# Fitting a nanobody to a DUF559 protein, edit by edit

A tryptophan sits on a strand of a DUF559 domain-containing protein from Pseudomonadota, the only one at a site otherwise rich in arginines. This protein is our target, and the binder is a 112-residue nanobody. Every structure and outcome here is a computed prediction, with no experiment behind it.

Target sequence: MNQSTERARALRRHQTAAEATLWRVLRGRGLNGYKFRRQWPIDGFVADLACVEAGLVVEVDGATHGRPAEQRRDAERSAALARCGFEVLRVTNADVLRNLDGVRETILAAIERRVTL

Starting nanobody: EVQLVESGGGLVQAGGSLRLSCVASGIIVSKVAMAWYRQPPGNERDWVATIVGGNTDYADSVKGRFTVSRDNAKNTLYLQMNSLEPEDTATYYCWDFKRRIWGQGTLVTVSS

Structure prediction before any mutation:
Amino acid sequence: MNQSTERARALRRHQTAAEATLWRVLRGRGLNGYKFRRQWPIDGFVADLACVEAGLVVEVDGATHGRPAEQRRDAERSAALARCGFEVLRVTNADVLRNLDGVRETILAAIERRVTL
Amino acid sequence: EVQLVESGGGLVQAGGSLRLSCVASGIIVSKVAMAWYRQPPGNERDWVATIVGGNTDYADSVKGRFTVSRDNAKNTLYLQMNSLEPEDTATYYCWDFKRRIWGQGTLVTVSS
């Protein structure tokens, strides 16, 4: 069995679990009453999580060694969002699964920087 | 320099409609994320709606009644407000996410 194939399957499982874990605490206005959208479409991209009021996209980054094409698409997405004034906040699968409170605080701080102006 | 100029506010009866305009200069409205906010008398600003690319989102209190749109030829952002309620009374501002600036505001008063 190919170790690369097993590693890829494990990474996908952690990414799915991390996204679900984060959504569970963000849904229903669970972070200080802010509304999040899951899988929100924007100009040919689909954001994992978006707080549209704050112009903030949260991406759960599961690939520490992603393929060059995936890295290029991620960079293009971030640049397109930045050009229109949205911010992309990337969090790792590991932080979501092991330090969820820290992730929540980071997201909240980003939102509050953007809405207090 | 970027400027946003809101207009179209006024006095309207409950159940009525208004269309607000935000004429922009120094930016291209189709290329940035834009929003409408409102500030009820004596209260803080509340988010109303956002438009970015071809996508929109709305505060729950206005969903189904308000529509945000753009006219790229006129470089203008619109807010169509239907089924207005006294709670919609506020000064309405447009917002540019990229430059993080407000317009001067336009007052909407909804009488019961």

Residues are numbered sequentially along each chain, not by an antibody scheme. Each candidate is built on and compared with the baseline, the best design so far.

## 1. Tyr58→Gly

The first candidate, Tyr58→Gly in CDR2, gives a predicted gain. The tyrosine only grazes target Arg37, whereas the glycine's backbone hydrogen-bonds to target Lys35. Shedding a nearly idle ring may let the backbone settle better. Gly58 joins the baseline.

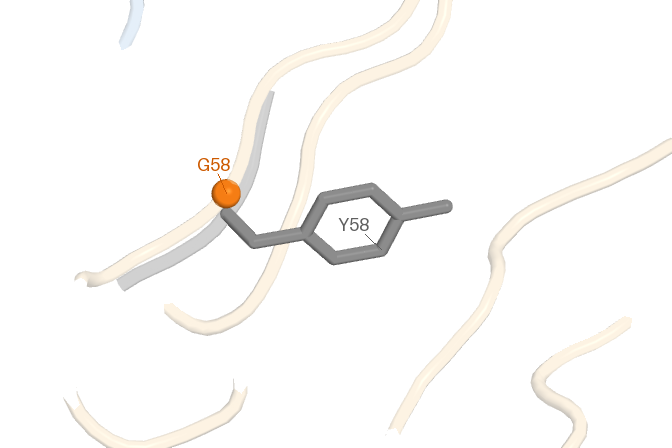
Tyr58→Gly, with the old side chain gray and the new residue orange; target residues, blue in these close-ups, are too distant to appear here. Only one of the repeated predictions is pictured each time, with dashes for its possible hydrogen bonds; the text goes by what most predictions agree on, which may be fewer bonds.

## 2. Val52→Leu/Asn55→Ile

With Val52→Leu/Asn55→Ile in CDR2, the modelled interface deteriorates sharply. Leucine keeps valine's contacts with target Ile42, Cys84 and Phe86 but loses Trp40. Isoleucine still touches Trp40, yet its side chain cannot replace asparagine's hydrogen bond to the target's Pro41 backbone. Either edit could be responsible, and neither is kept.

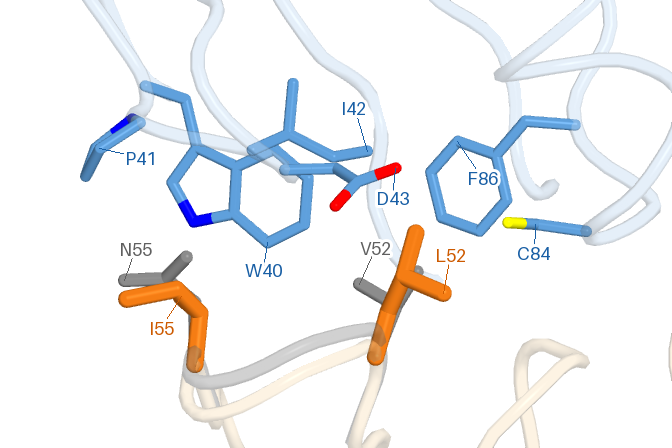
Val52→Leu/Asn55→Ile beside target Trp40, Pro41, Ile42, Cys84 and Phe86.

## 3. Phe97→Trp

Phe97→Trp in CDR3 is predicted to stabilize the complex. Phenylalanine rests on target Glu53, Gly55 and Gly85. Tryptophan keeps both glycines and trades Glu53 for Ala54 and Arg114. Glycines leave room for a flat ring, and the larger one probably covers this patch better. Trp97 is carried forward, although the Gly58 hydrogen bond disappears.

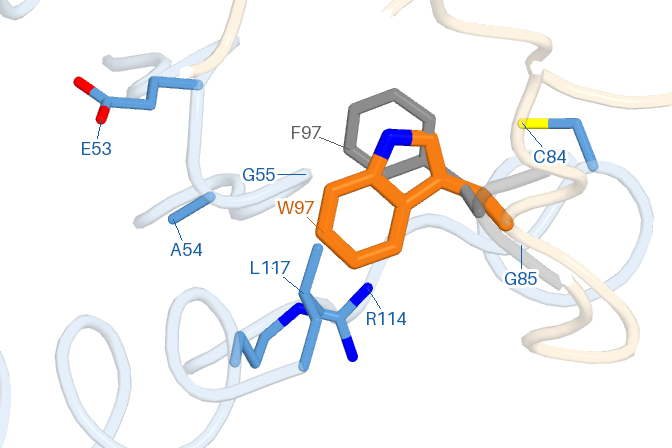
Phe97→Trp among target Glu53, Ala54, Gly55, Gly85 and Arg114.

## 4. Lys98→Arg

Lys98→Arg in CDR3 leaves predicted binding about the same. Lysine hydrogen-bonds to the backbone of target Ala82; arginine bonds to that of Arg83 instead, and gives up contact with Gly85. One long donor seems as good as the other, so the baseline stands.

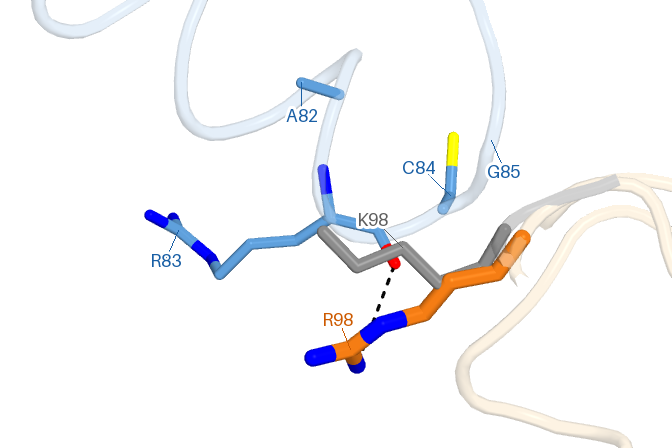
Lys98→Arg next to target Ala82, Arg83 and Gly85.

## 5. Gly53→Ala/Asp57→Glu

The CDR2 pair Gly53→Ala/Asp57→Glu brings a predicted loss. Alanine makes fuller contact with target Asp43, and glutamate adds a salt bridge to target Lys35 while keeping the one to Arg37. These contacts look favorable and do not explain the result. Both edits are dropped.

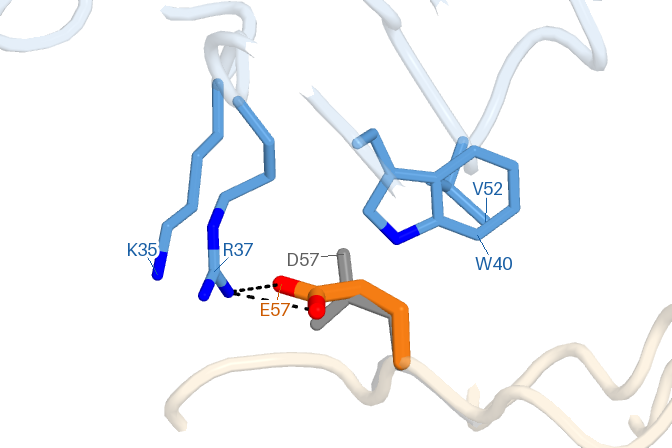
Asp57→Glu with target Lys35, Arg37, Trp40 and Val52.

## 6. Val32→Ile/Arg100→His

The modelled interface deteriorates with Val32→Ile/Arg100→His. In CDR1, isoleucine leans on target Cys84, which valine only brushes. In CDR3, histidine removes a positive charge from beside target Arg114 but hardly engages anything. Binder Tyr37 also loses target Leu117. The cause is unresolved, and the baseline stays.

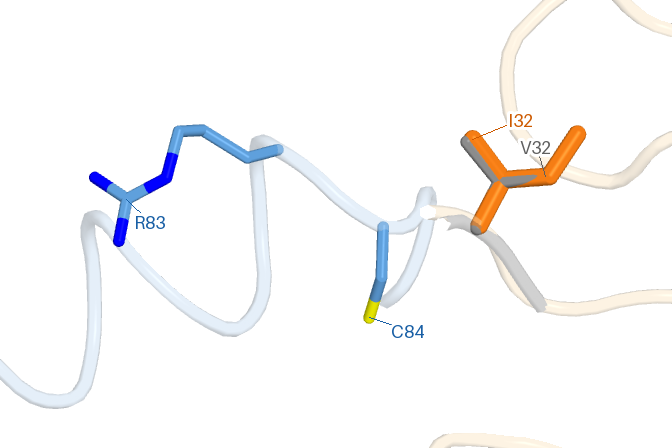
Val32→Ile near target Arg83 and Cys84.

## 7. Thr50→Ala

Thr50→Ala in CDR2 produces a large predicted loss. Threonine sits against the target's Val52 and Phe86, while alanine scarcely reaches the first and misses the second. The shorter side chain probably leaves this hydrophobic spot underfilled. Thr50 stays.

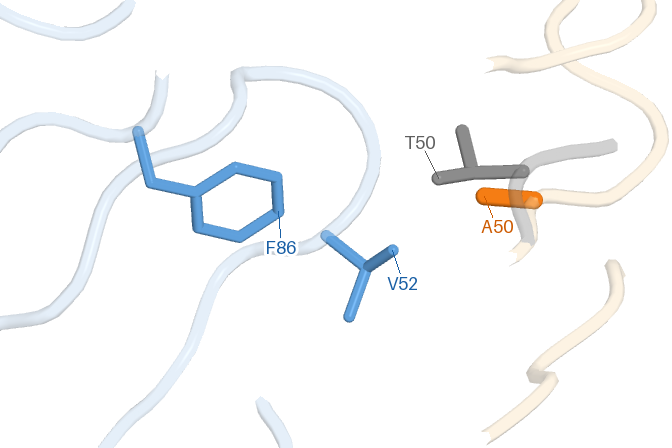
Thr50→Ala facing target Val52 and Phe86.

## 8. Thr50→Ile

Thr50→Ile is predicted to destabilize the complex strongly. Isoleucine touches the same two target residues as threonine, so its contacts offer little explanation, though binder Asn55 slips off target Trp40. Taken with alanine, the result suggests a need for threonine's particular size or its hydroxyl. The edit is discarded.

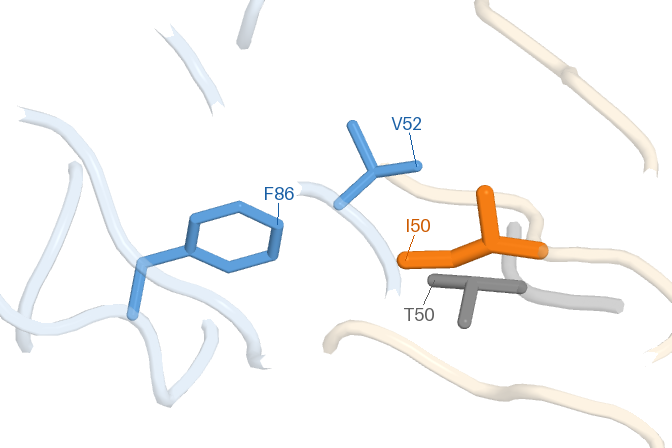
Thr50→Ile against target Val52 and Phe86.

## 9. Asn55→Ser/Lys98→Arg

With Asn55→Ser/Lys98→Arg, the modelled interface improves. Serine preserves the Trp40 contact and the Pro41 backbone hydrogen bond with less bulk, and arginine again bonds to the target's Arg83 backbone. Binder Asp57 and Asp60 both gain salt bridges to target Lys35. Since Lys98→Arg alone is neutral, serine probably makes the difference, by itself or with arginine's help. Both enter the baseline.

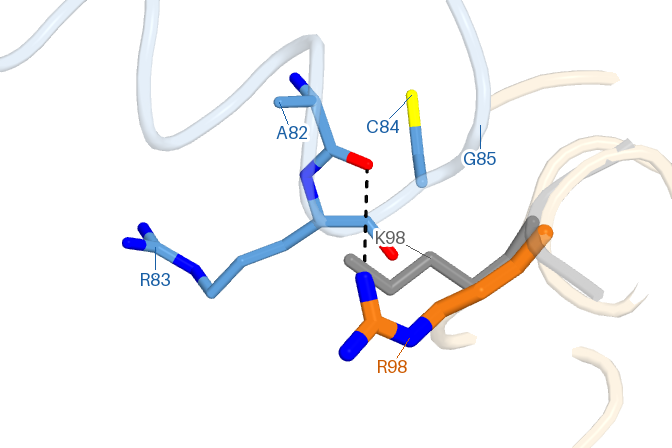
Lys98→Arg, one edit of the pair, beside target Ala82, Arg83 and Gly85.

## 10. Val32→Ile/Arg98→Tyr

Val32→Ile/Arg98→Tyr results in a predicted loss. Isoleucine here is as marginal a contact as valine. Tyrosine lies on target Arg83 and Gly85 without arginine's hydrogen bond, and binder Trp97 loses target Arg114. The missing bond may matter, but the two edits cannot be separated. Neither is retained.

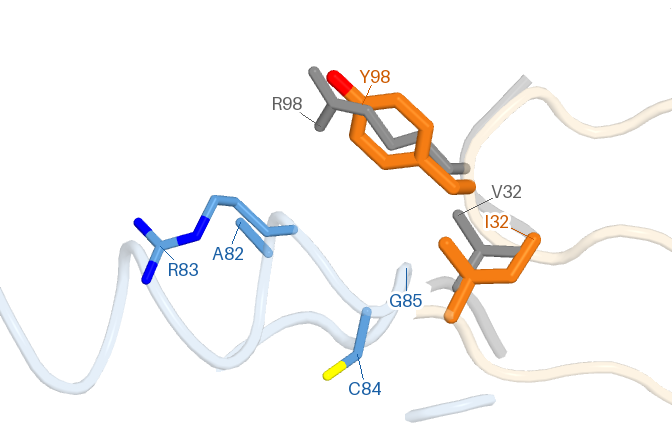
Val32→Ile/Arg98→Tyr around target Ala82, Arg83, Cys84 and Gly85.

## 11. Trp97→Leu/Arg98→Phe

Trp97→Leu/Arg98→Phe is predicted to destabilize the complex. Tryptophan, which now also reaches target Leu117, gives way to a leucine that merely skims the surface. Phenylalanine touches target Ala82, Arg83 and Gly85 but forms no hydrogen bond. Lost coverage and the lost bond could both contribute, and the baseline holds.

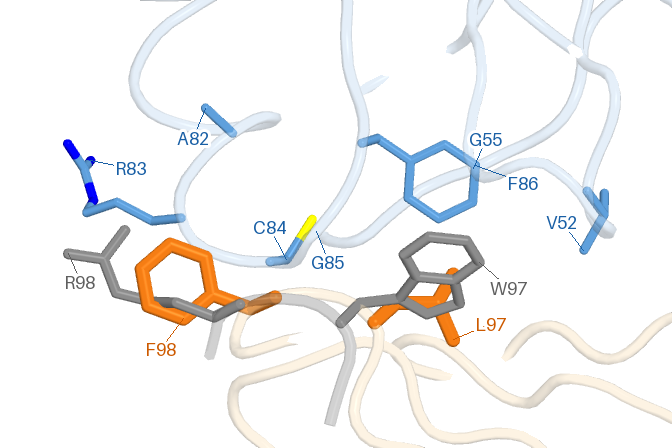
Trp97→Leu/Arg98→Phe over target Gly55, Ala82, Arg83, Gly85 and Phe86.

## 12. Asp57→Arg/Gly58→Arg

A large predicted loss follows Asp57→Arg/Gly58→Arg. The model cannot place this candidate reliably, so its contacts are unknown. In the baseline, Asp57 pairs with target Lys35 and Arg37, and two arginines here would plausibly turn attraction into repulsion. The pair is set aside.

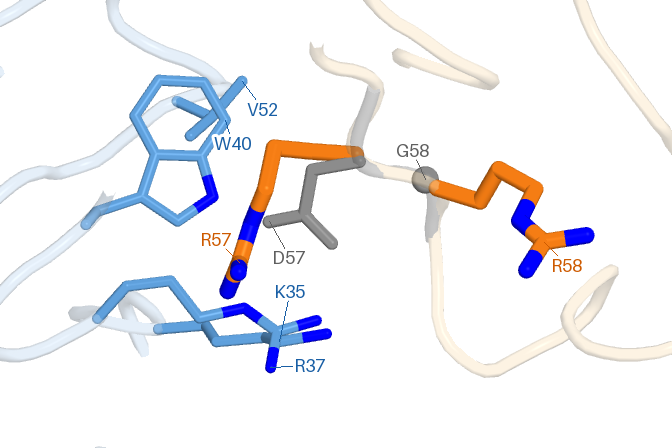
Asp57→Arg/Gly58→Arg laid onto the baseline's pose, near target Lys35, Arg37, Trp40 and Val52.

## 13. Trp97→Gly

The modelled interface deteriorates severely with Trp97→Gly. Of the ring's broad footprint, only a faint touch on target Gly85 survives. Binder Ala33 and Thr50 also lose target Phe86, and Tyr37 loses Leu117, suggesting that the ring helps seat the surrounding interface. Trp97 remains.

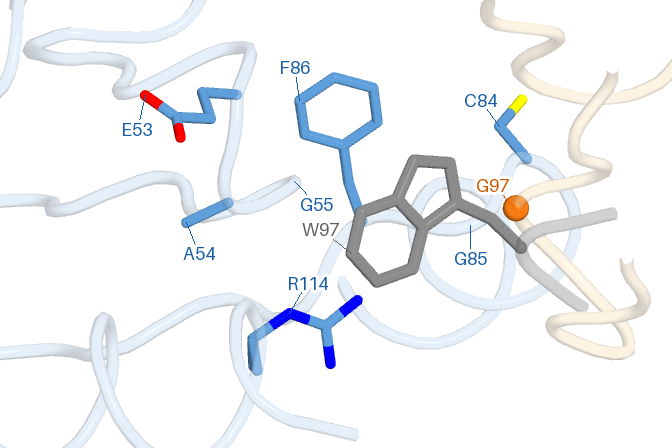
Trp97→Gly with target Ala54, Gly55, Gly85, Phe86 and Arg114.

## 14. Val32→Ser/Ser55→Pro

Val32→Ser/Ser55→Pro carries a large predicted loss. Position 32 stays at the fringe of the interface. Proline touches target Ile42, giving up both Trp40 and the bond to Pro41. It has no hydrogen-bond donor and stiffens the loop, making it the likelier cause, though it is not tried alone. Both edits are dropped.

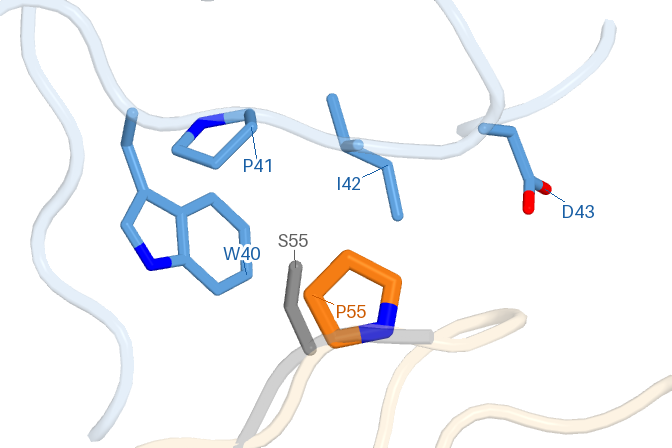
Ser55→Pro beside target Trp40, Pro41 and Ile42.

## 15. Arg98→Gln

Arg98→Gln makes no appreciable difference to predicted binding. Glutamine loses arginine's packing against target Arg83 but keeps the hydrogen bond to its backbone. A polar donor, charged or not, appears to be enough. The baseline keeps Arg98.

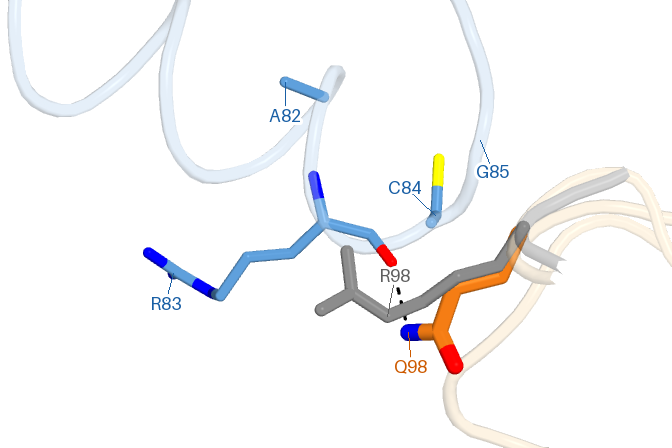
Arg98→Gln near target Ala82, Arg83 and Gly85.

## 16. Ser55→Trp

Ser55→Trp is predicted to destabilize the complex greatly. The ring rests on target Pro41 but forfeits serine's hydrogen bond and Trp40 contact. Binder Asp57 also loses target Lys35, and Thr50 loses Phe86, as though the bulk shifts the nanobody. Ser55 stays.

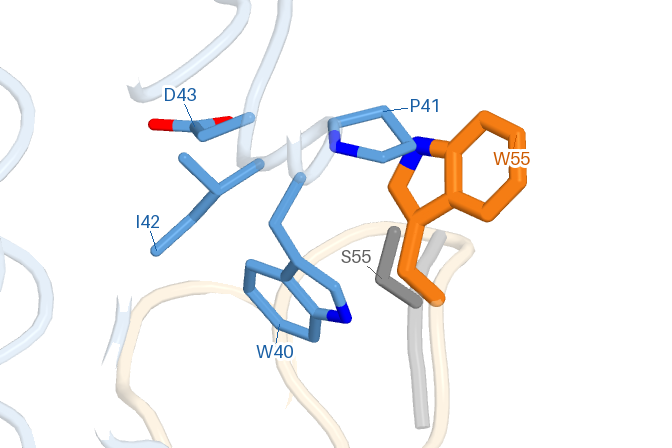
Ser55→Trp alongside target Trp40, Pro41 and Ile42.

## 17. Val52→Leu

With Val52→Leu alone, the modelled interface is essentially unchanged, and the baseline keeps valine. Both side chains nestle among target Trp40, Ile42, Cys84 and Phe86, so this hydrophobic patch seems to accept either. That points to Asn55→Ile as the main problem in candidate 2, although the baseline has changed since.

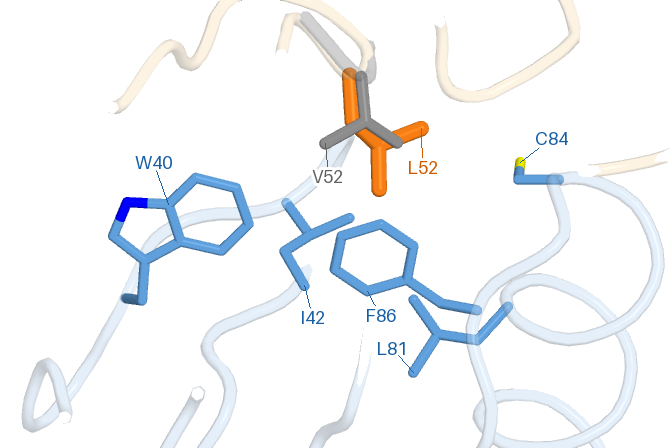
Val52→Leu among target Trp40, Ile42, Leu81, Cys84 and Phe86.

## 18. Ser55→Val

Ser55→Val gives a predicted loss and is not kept. Valine is small and still touches target Trp40, but the Pro41 hydrogen bond goes, as does binder Asp57's salt bridge to target Lys35. Every candidate lacking that hydrogen bond at position 55 fares worse, which suggests that compactness alone is insufficient.

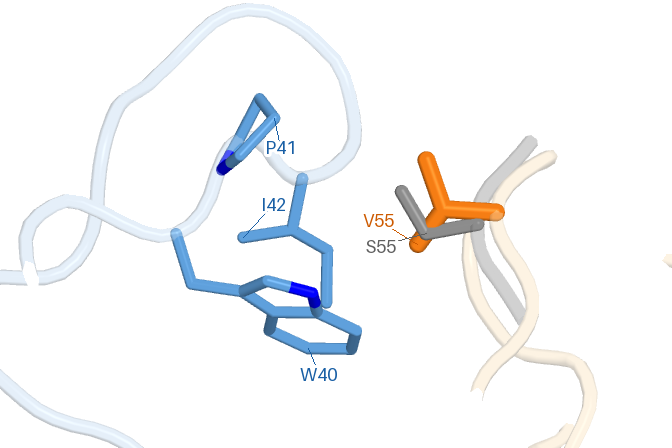
Ser55→Val next to target Trp40, Pro41 and Ile42.

## What this target wants

The best design is candidate 9, which carries Asn55→Ser/Tyr58→Gly/Phe97→Trp/Lys98→Arg. It shows a large predicted gain over the start, and its interface is modelled with confidence.

Final nanobody: EVQLVESGGGLVQAGGSLRLSCVASGIIVSKVAMAWYRQPPGNERDWVATIVGGSTDGADSVKGRFTVSRDNAKNTLYLQMNSLEPEDTATYYCWDWRRRIWGQGTLVTVSS

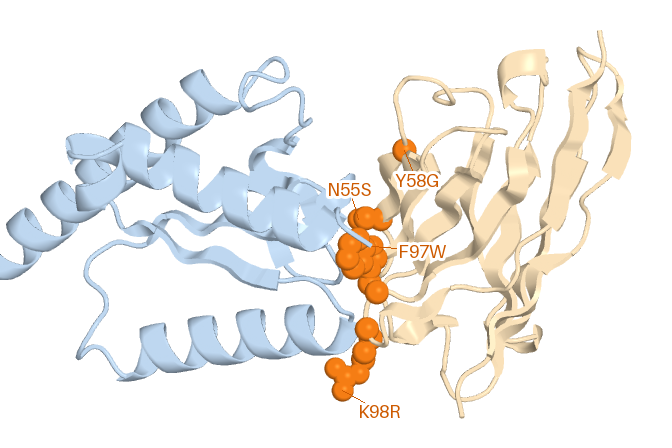
The final complex, with the target pale blue, the binder pale orange and the side chains that differ from the start as orange spheres.

The predictions favor a broad aromatic ring at binder position 97, with tryptophan spanning target Ala54, Gly55, Gly85, Arg114 and Leu117. Beside it, position 98 suits lysine, arginine or glutamine, each able to hydrogen-bond to the target's helical backbone. Binder Ala33, never edited, anchors backbone to backbone with target Cys84.

In CDR2, they favor threonine at 50 against target Val52 and Phe86, and valine or leucine at 52 in the patch beside target Trp40. Position 55 does best with a small polar donor, such as serine, that reaches the target's Pro41 backbone. Glycine is preferred to tyrosine at 58, and binder Asp57 and Asp60 complement the target's Arg29, Lys35 and Arg37.

The models argue against shrinking Trp97, swapping Thr50 for alanine or isoleucine, and putting nonpolar or bulky residues at 55. Paired edits also warn, less conclusively, against aromatic rings at 98 and positive charges at 57 and 58.